Reading a nanobody interface on a DUF6314 domain protein, one substitution at a time

The target is a DUF6314 domain-containing protein from Pseudooceanicola, possibly only one domain of it. The binder is a nanobody of 118 residues, numbered sequentially along the chain shown.

Target sequence: MNLNDFEGIWALERQVSNAIGPDAVFAGHARFVQDEEGLILTEEGRMTIEGQVPMQGVRQYLWRQEGADIVVLFDDGRFFHRFHPDGTPEAGHDCAPDVYQVAYDFTAWPVWTARWQVVGPRKDYLMTSRYTRA
Starting nanobody sequence: EVQLQESGGGLVQAGGSLRLSCAASGSPLSSFNDGWYRQAPGKQREVVAVIATLGLTIYVDSVKGRFTISRDNAKNTVYLQMNSLKPEDTAVYYCNVGNVFFATEQEWGKGTLVTVSS

Backbone model:
Amino acid sequence: MNLNDFEGIWALERQVSNAIGPDAVFAGHARFVQDEEGLILTEEGRMTIEGQVPMQGVRQYLWRQEGADIVVLFDDGRFFHRFHPDGTPEAGHDCAPDVYQVAYDFTAWPVWTARWQVVGPRKDYLMTSRYTRA
Amino acid sequence: EVQLQESGGGLVQAGGSLRLSCAASGSPLSSFNDGWYRQAPGKQREVVAVIATLGLTIYVDSVKGRFTISRDNAKNTVYLQMNSLKPEDTAVYYCNVGNVFFATEQEWGKGTLVTVSS
Repeated sequence: MNLNDFEGIWALERQVSNAIGPDAVFAGHARFVQDEEGLILTEEGRMTIEGQVPMQGVRQYLWRQEGADIVVLFDDGRFFHRFHPDGTPEAGHDCAPDVYQVAYDFTAWPVWTARWQVVGPRKDYLMTSRYTRA
Repeated sequence: EVQLQESGGGLVQAGGSLRLSCAASGSPLSSFNDGWYRQAPGKQREVVAVIATLGLTIYVDSVKGRFTISRDNAKNTVYLQMNSLKPEDTAVYYCNVGNVFFATEQEWGKGTLVTVSS
């Protein structure tokens, strides 16, 4: 696959399994829209943190094609991580004192998943996201 | 240890805007999930907005589309931009680091009063 295969609207379901705080669920959409250099990813939906009323959650990244890889940037253009969009790629992002690791699974395309493991002095959670065509 | 200083509260007419600031010292705010809470007279303190890691922002329904949380890491400051203010937004607004949702340790500011007149 390449960058353009992601374009459009995806239904997004996400679960947060938190070792040091409440669990959370999210349901919403991921929208990939073209810009001048690739795609803008916007995730928006309803987040329910255990013990709290539902709230709105928003997240945005920039996705860019570099050769066979996808490069993911934060919305201000800073580098986040890169991966090959095939099979079960893994990547990491160190933001001391925290460590972020992601495992993607594209083997059931167009259904795909991302699993983030986040560990730091004040963080210890697993976030699993499932994307399906809307 | 983190020390927090809120500012920017005051009296404003309905439909107006205010920007709250929470300056931190002692530790970088980027290491935390940061948030704004509010407490109206006779009510429990409630979440307003949270800025988490990886670019996630979270808003209570009553403020979504009107309030924006942001962070300036160079100034170690979290902001709450409040637009289209309503009388029901009247409350003392508190800055919080450690995020009551995800951490066991939290630091709170002393609060800043926002009064929205009709």

All structures here, and all effects on binding, are computed by a structure prediction model; none has been measured in a laboratory.

The modelled site combines strand residues of the target, among them R14, R46, M47, I49, M55, Q56, V58, Y61, F80, Y100 and K123, with loop residues such as P22, Q52, F74 and R122. It therefore offers methionines and aromatic rings for nonpolar contact, exposed strand backbone for hydrogen bonds, and several positive charges. In the starting design, CDR2 lies along the strands: L54 packs on target F80 and Y100, I58 packs on target M47 and M55, and T57 and Y59 pair backbone to backbone with target V58 and Q56. From CDR3, F101 packs on target I49, Q52 and M55, while E105 forms a salt bridge with target R122. D61 does the same with target R46. Both chains have a residue numbered 100, so the text always says which is meant.

The first design carries S to I at position 31, in CDR1, where the serine's backbone hydrogen-bonds to target K123. What does a larger, nonpolar side chain do here?
Result: predicted affinity is much lower. The isoleucine variant has no reliable modelled placement, so no new contacts can be read from it. The serine's contact was through its backbone, so the contacts alone do not explain so large a fall. The starting design remains the current lead.

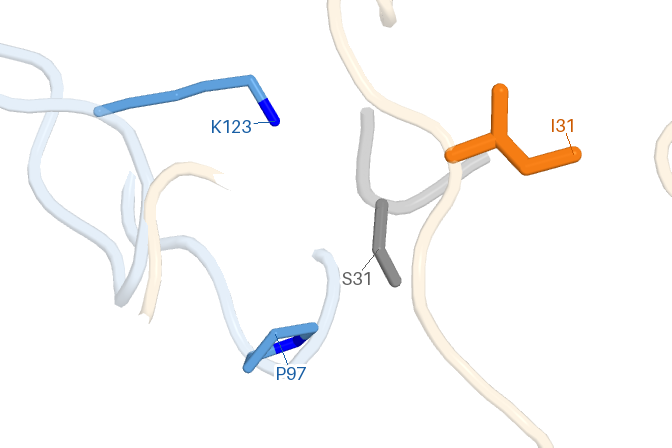
S to I at position 31, with the old side chain in gray, the new one in orange and target residues P97 and K123 in blue. These views use one predicted model apiece and draw its polar contacts as dashes; some don't hold up in repeat predictions, and the text doesn't count them.

The next design carries V to G at position 100, in CDR3. The valine has no steady contact with the target. What follows when its side chain is removed?
Result: predicted affinity rises, and this becomes the current lead. G100 now pairs backbone to backbone with target R122. Nearby, N99 packs on target R122, and F101 gives up target I49 for V16 and Y125. Perhaps the smaller residue lets the loop come closer to the target.

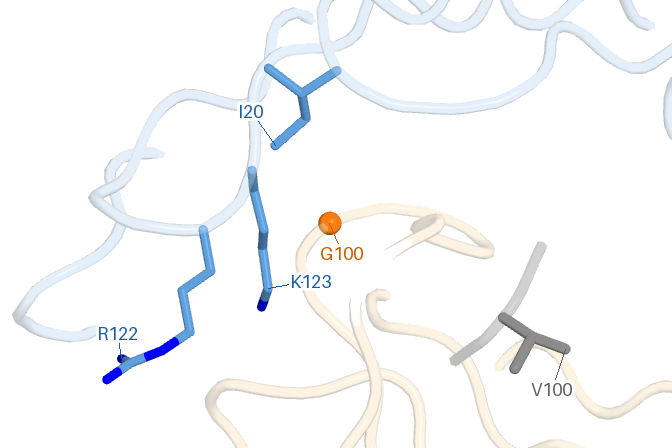
V to G at position 100, with target residues I20, R122 and K123.

Two substitutions now come together: L to Q at position 56 in CDR2, and F to Q at position 101 in CDR3. L56 packs on target G57, V58 and R59; F101 packs on target V16, A24, M47 and Y125. Can polar side chains take over both places?
Result: the pair is predicted to destabilize the complex severely, and the lead stays. Neither glutamine has a dependable modelled position. Losing the nonpolar ring of F101 may be costly, but this design cannot separate the two changes.

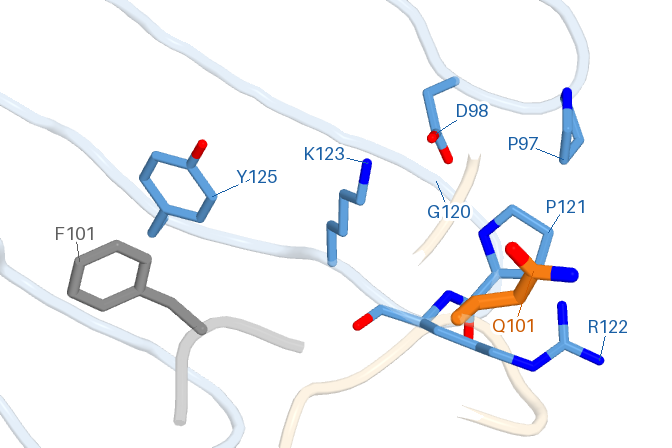
F to Q at position 101, with target residues P97, D98, G120, P121, R122, K123 and Y125.

Next come L to F at position 54 in CDR2 and F to R at position 102 in CDR3. L54 hydrogen-bonds through its backbone to target Y61 and packs on target F80, Y100 and W116; F102 packs on target P22 and I49. How does a bigger ring at one site combine with a charge at the other?
Result: predicted affinity is lower, so the lead is kept. F54 holds all of the leucine's contacts and adds target V118 and M127, whereas R102 finds no steady partner. The backbone pairing of G100 with target R122 also disappears. A charged side chain seems a poor replacement for one resting on nonpolar residues, though the two effects are not isolated.

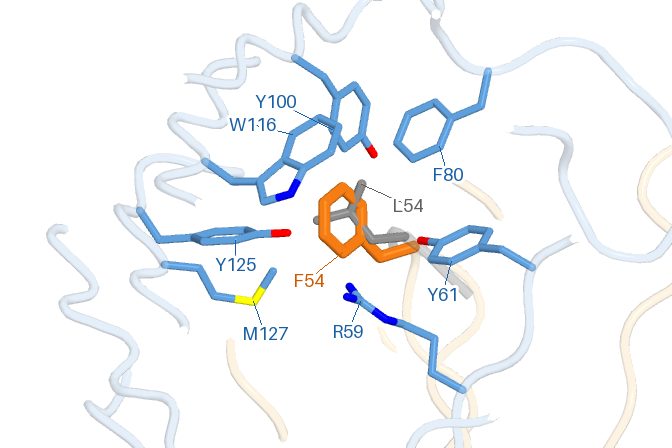
L to F at position 54, with target residues R59, Y61, F80, Y100, W116, Y125 and M127.

The next design changes neighbors in CDR2: T to L at position 57 and I to L at position 58. T57 pairs with the backbone of target V58 and also reaches it with its side chain; I58 packs on target M47 and M55. Do two leucines suit this strand?
Result: predicted affinity is higher, and the design becomes the current lead. L57 keeps the backbone pairing and swaps the side-chain hydrogen bond for packing on target V58. L58 touches the same two methionines as before. The salt bridge from K64 to target E44 is lost without spoiling the gain. Added nonpolar contact may help, but the credit belongs to the pair.

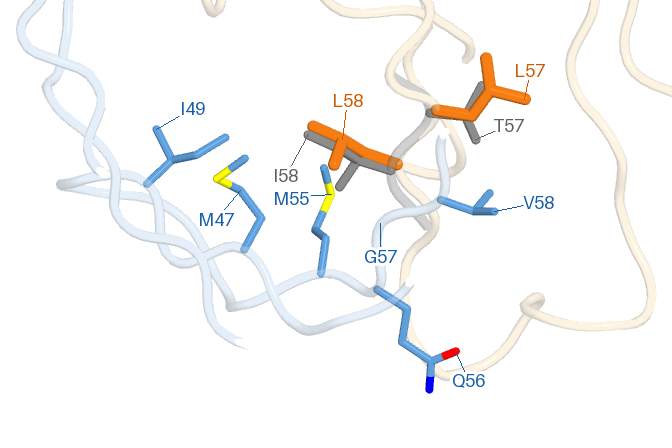
T to L at position 57 and I to L at position 58, with target residues M47, I49, M55, Q56, G57 and V58.

Now L to D at position 58 is joined by F to Y at position 101. L58 packs on target M47 and M55, and F101 on target V16, M47 and Y125. What happens when one site gains a charge and the other a hydroxyl?
Result: the combination is expected to hurt binding badly, and the lead stands. D58 retains only a faint contact with target Q56. The nanobody also adopts a different pose, in which Y101 meets target F74, F80, H93, C95 and Y100. An acid is a poor match for two methionines, which may be part of the cause; the changed pose blurs the rest.

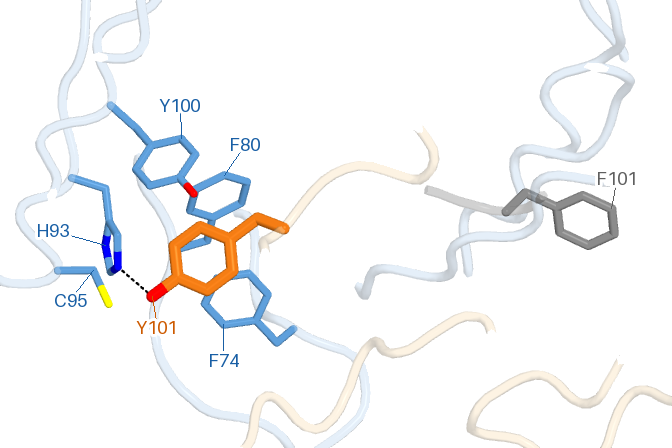
F to Y at position 101, with target residues F74, F80, H93, C95 and Y100.

Here T to S at position 53 accompanies L to G at position 54. T53 hydrogen-bonds to target Y125 and packs on it; L54 packs on target F80, Y100, W116 and M127 and bonds through its backbone to target Y61. How much depends on these side chains?
Result: predicted affinity is essentially unchanged, and the lead is retained. S53 reproduces the threonine's contacts. G54 keeps the backbone hydrogen bond but loses all the packing, and the contacts do not show why that loss goes unpunished in this design.

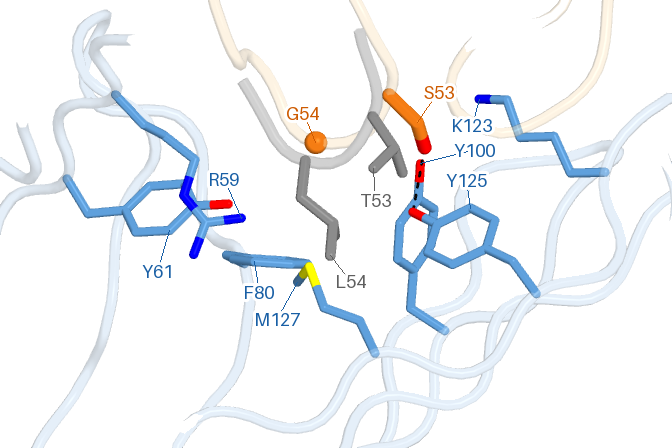
T to S at position 53 and L to G at position 54, with target residues R59, Y61, F80, Y100, K123, Y125 and M127.

Position 31 returns with S to F. The serine makes only slight contact with target P97, D98, R122 and K123. Does an aromatic ring find a use there?
Result: there is next to no change in predicted affinity, so the lead stays. F31 packs on target P97, and N99 gains a hydrogen bond to target R122. These additions appear to be worth little, perhaps because the ring meets so little of the target.

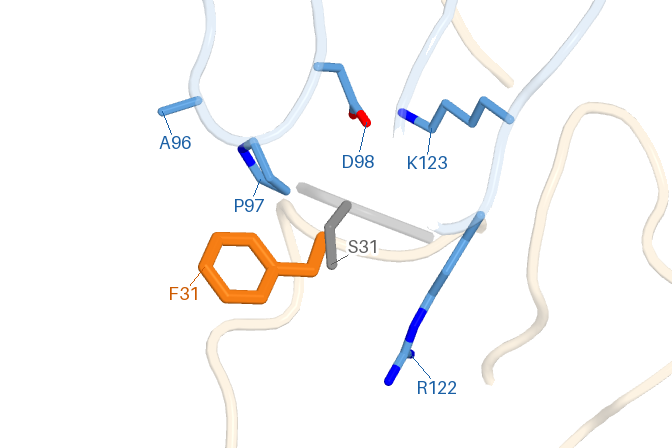
S to F at position 31, with target residues A96, P97, D98, R122 and K123.

At position 100, the design now carries G to Y. The glycine pairs backbone to backbone with target R122. Can a large aromatic side chain stand in its place?
Result: predicted affinity holds level, and the lead is unchanged. Y100 of the binder loses that pairing but packs on target I20 and G21, while E105 forms a salt bridge with target R122. The new contacts may offset the lost one.

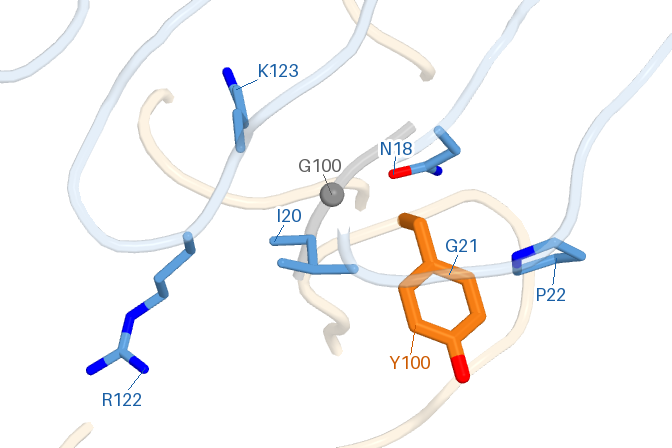
G to Y at position 100, with target residues N18, I20, G21, P22, R122 and K123.

Two substitutions follow: L to Q at position 56 and N to Y at position 99. L56 packs on target G57 and R59, and N99 packs on target R122. What do a polar side chain in CDR2 and a ring in CDR3 bring?
Result: the pair is predicted to stabilize the complex, giving a new current lead. The side chain of Q56 hydrogen-bonds to the backbone of target V58 and still packs on target R59. Y99 packs on target R122, and E105 forms a salt bridge with that same arginine; F32 loses its contact there. A polar side chain plausibly suits exposed strand backbone, though the two contributions remain unseparated.

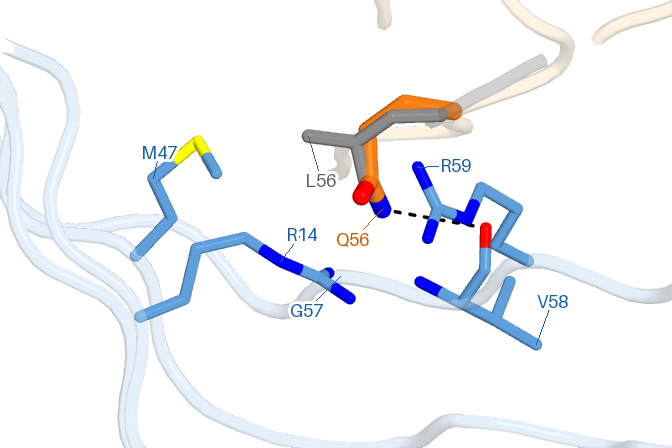
L to Q at position 56, with target residues R14, M47, G57, V58 and R59.

S to F at position 31 is now placed on the new lead, where the serine only grazes target K123. Does the changed background alter its value?
Result: predicted affinity stays about where it was, and the lead is kept. F31 makes only marginal contact with target A96 and K123. With so little surface engaged, a negligible effect is unsurprising.

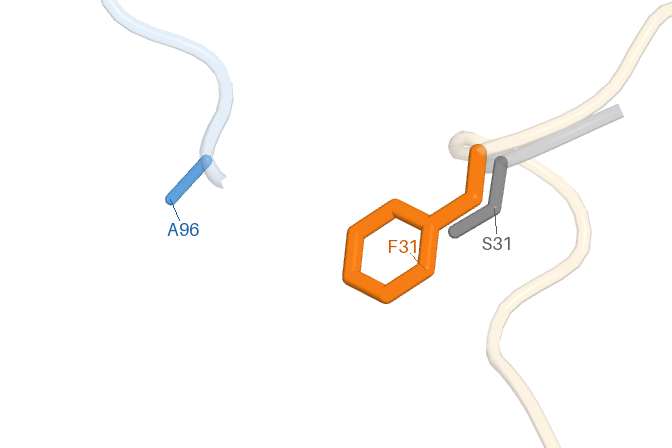
S to F at position 31 on the newer lead, with target residue A96.

The next design pairs L to V at position 29 in CDR1 with T to P at position 53 in CDR2. L29 has no steady target contact; T53 hydrogen-bonds to target Y100. Is that bond needed?
Result: no real difference in predicted affinity appears, so the lead remains. V29 is as uninvolved as the leucine was. P53 loses the hydrogen bond and only brushes target F74, Y100 and K123, while the backbone of S31 gains a hydrogen bond to target K123. That gain may compensate.

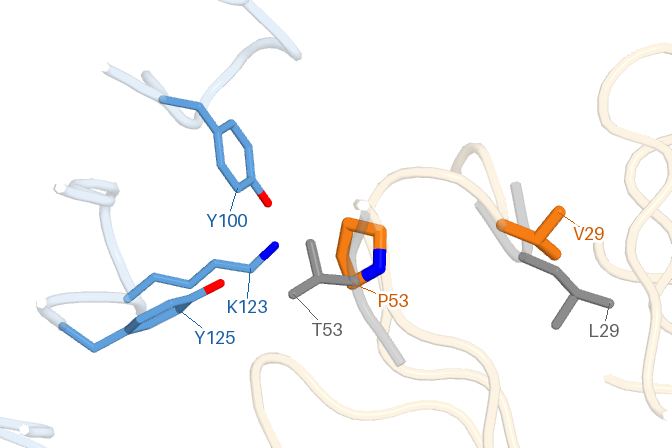
L to V at position 29 and T to P at position 53, with target residues Y100, K123 and Y125.

L to G at position 54 is now made alone. In the current lead, L54 packs on target F80 and Y100 and bonds through its backbone to target Y61. What is the side chain worth by itself?
Result: predicted affinity falls sharply, and the lead stays. G54 keeps only the backbone hydrogen bond; F101 also loses target I49, and F102 loses target M55. Missing nonpolar contact is a likely reason. The earlier glycine, tested alongside T53S in a different lead, was neutral, so the cost seems to depend on context.

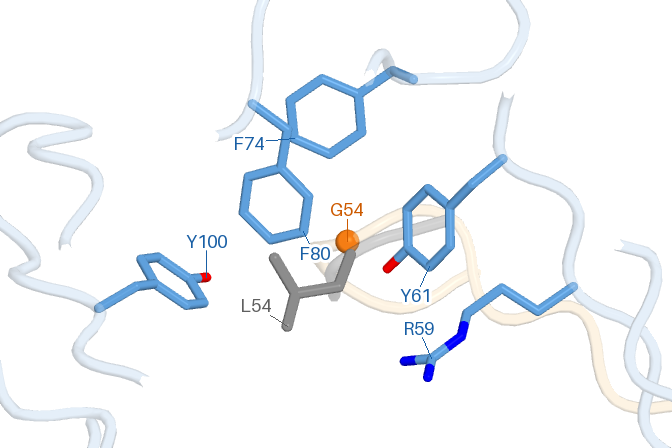
L to G at position 54, with target residues R59, Y61, F74, F80 and Y100.

T to P at position 53 is likewise tried alone. The threonine again hydrogen-bonds to target Y100. Does proline behave differently without the change at position 29?
Result: predicted affinity is nearly identical, and the lead is untouched. P53 merely skims target Y100 and K123. The threonine's hydrogen bond therefore seems to contribute little.

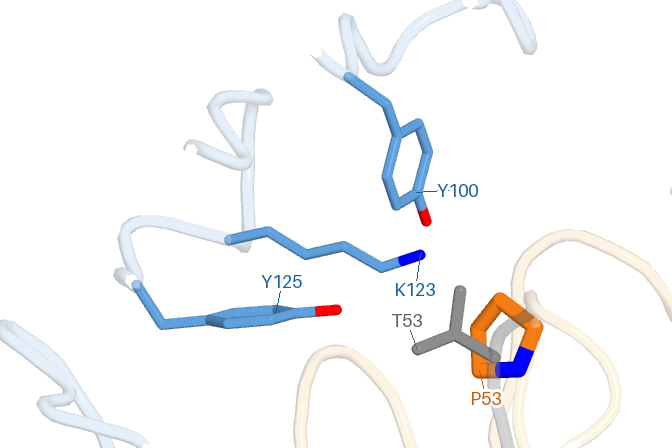
T to P at position 53, with target residues Y100, K123 and Y125.

Next are L to G at position 58 and Y to H at position 99. L58 packs on target M47 and M55; Y99 packs on target R122. How do a missing side chain and a smaller ring fare?
Result: the pair is predicted to destabilize the complex, so the lead holds. G58 has only weak contact with the methionines, whereas H99 still packs on target R122. The pose shifts, and the salt bridge from E105 to target R122 is lost. Reduced nonpolar contact at position 58 may matter, but histidine's share is unknown.

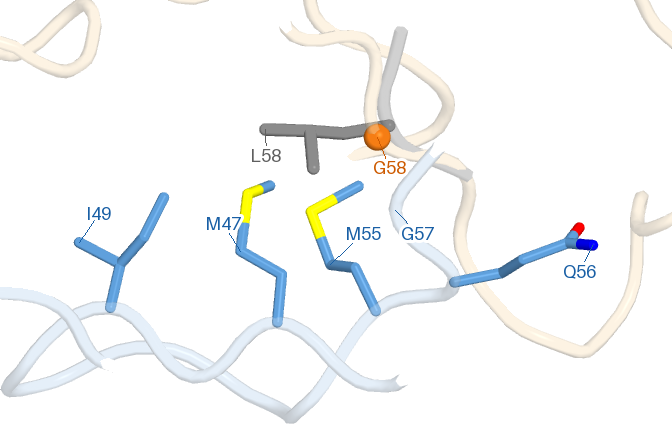
L to G at position 58, with target residues M47, I49, M55, Q56 and G57.

The last design has L to E at position 54, facing target F80 and Y100. Can an acidic side chain serve in the leucine's place?
Result: predicted affinity is lower, and the lead does not change. E54 keeps the backbone hydrogen bond to target Y61 but loses the packing. The backbone of S31 gains a bond to target K123, while F101 loses target I49. A charge is probably ill suited to a nonpolar, aromatic patch.

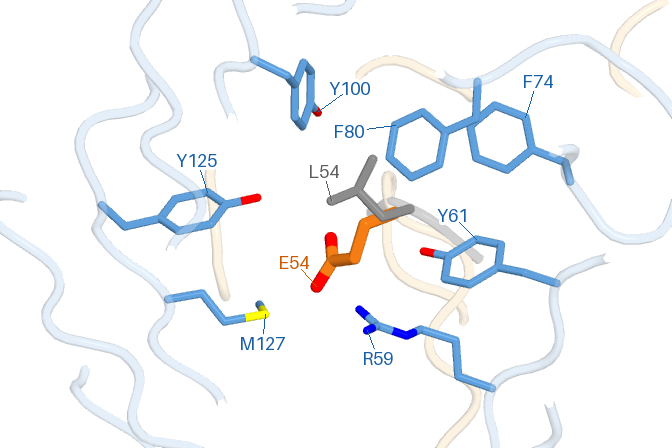
L to E at position 54, with target residues R59, Y61, F74, F80, Y100, Y125 and M127.

The best design overall is thus the one that introduced Q56 and Y99, on top of G100, L57 and L58. Its predicted affinity is far higher than that of the starting design.

Final nanobody sequence: EVQLQESGGGLVQAGGSLRLSCAASGSPLSSFNDGWYRQAPGKQREVVAVIATLGQLLYVDSVKGRFTISRDNAKNTVYLQMNSLKPEDTAVYYCNVGYGFFATEQEWGKGTLVTVSS

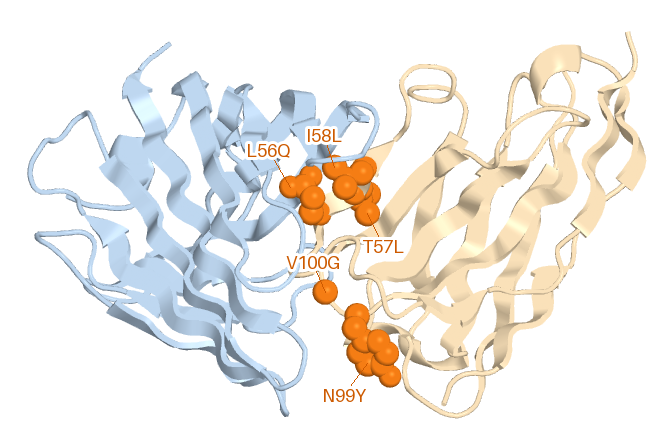
The whole final complex, with the target in pale blue, the binder in pale orange and the side chains that differ from the start as orange spheres.

What does this target want from a binder? The predictions favor a nonpolar side chain at position 58, against target M47 and M55; designs with aspartate or glycine there do worse, though each carries a second change. They favor leucine at position 54 in the final design, where glycine and glutamate both hurt, despite one neutral glycine in an earlier pairing. Phenylalanines at 101 and 102 supply nonpolar contact, and polar or charged replacements are best avoided, with the caution that every test of them was a paired one. At position 56, glutamine can reach the target's strand backbone, and leucine at 57 packs on target V58 while its backbone pairs there. Y99 and E105 both engage target R122, a sensible place for a ring and an acid. Position 53 is tolerant, and position 100 accepts glycine or tyrosine. Position 31 accepts serine or phenylalanine but not, in the one test made, isoleucine, for reasons the contacts leave open.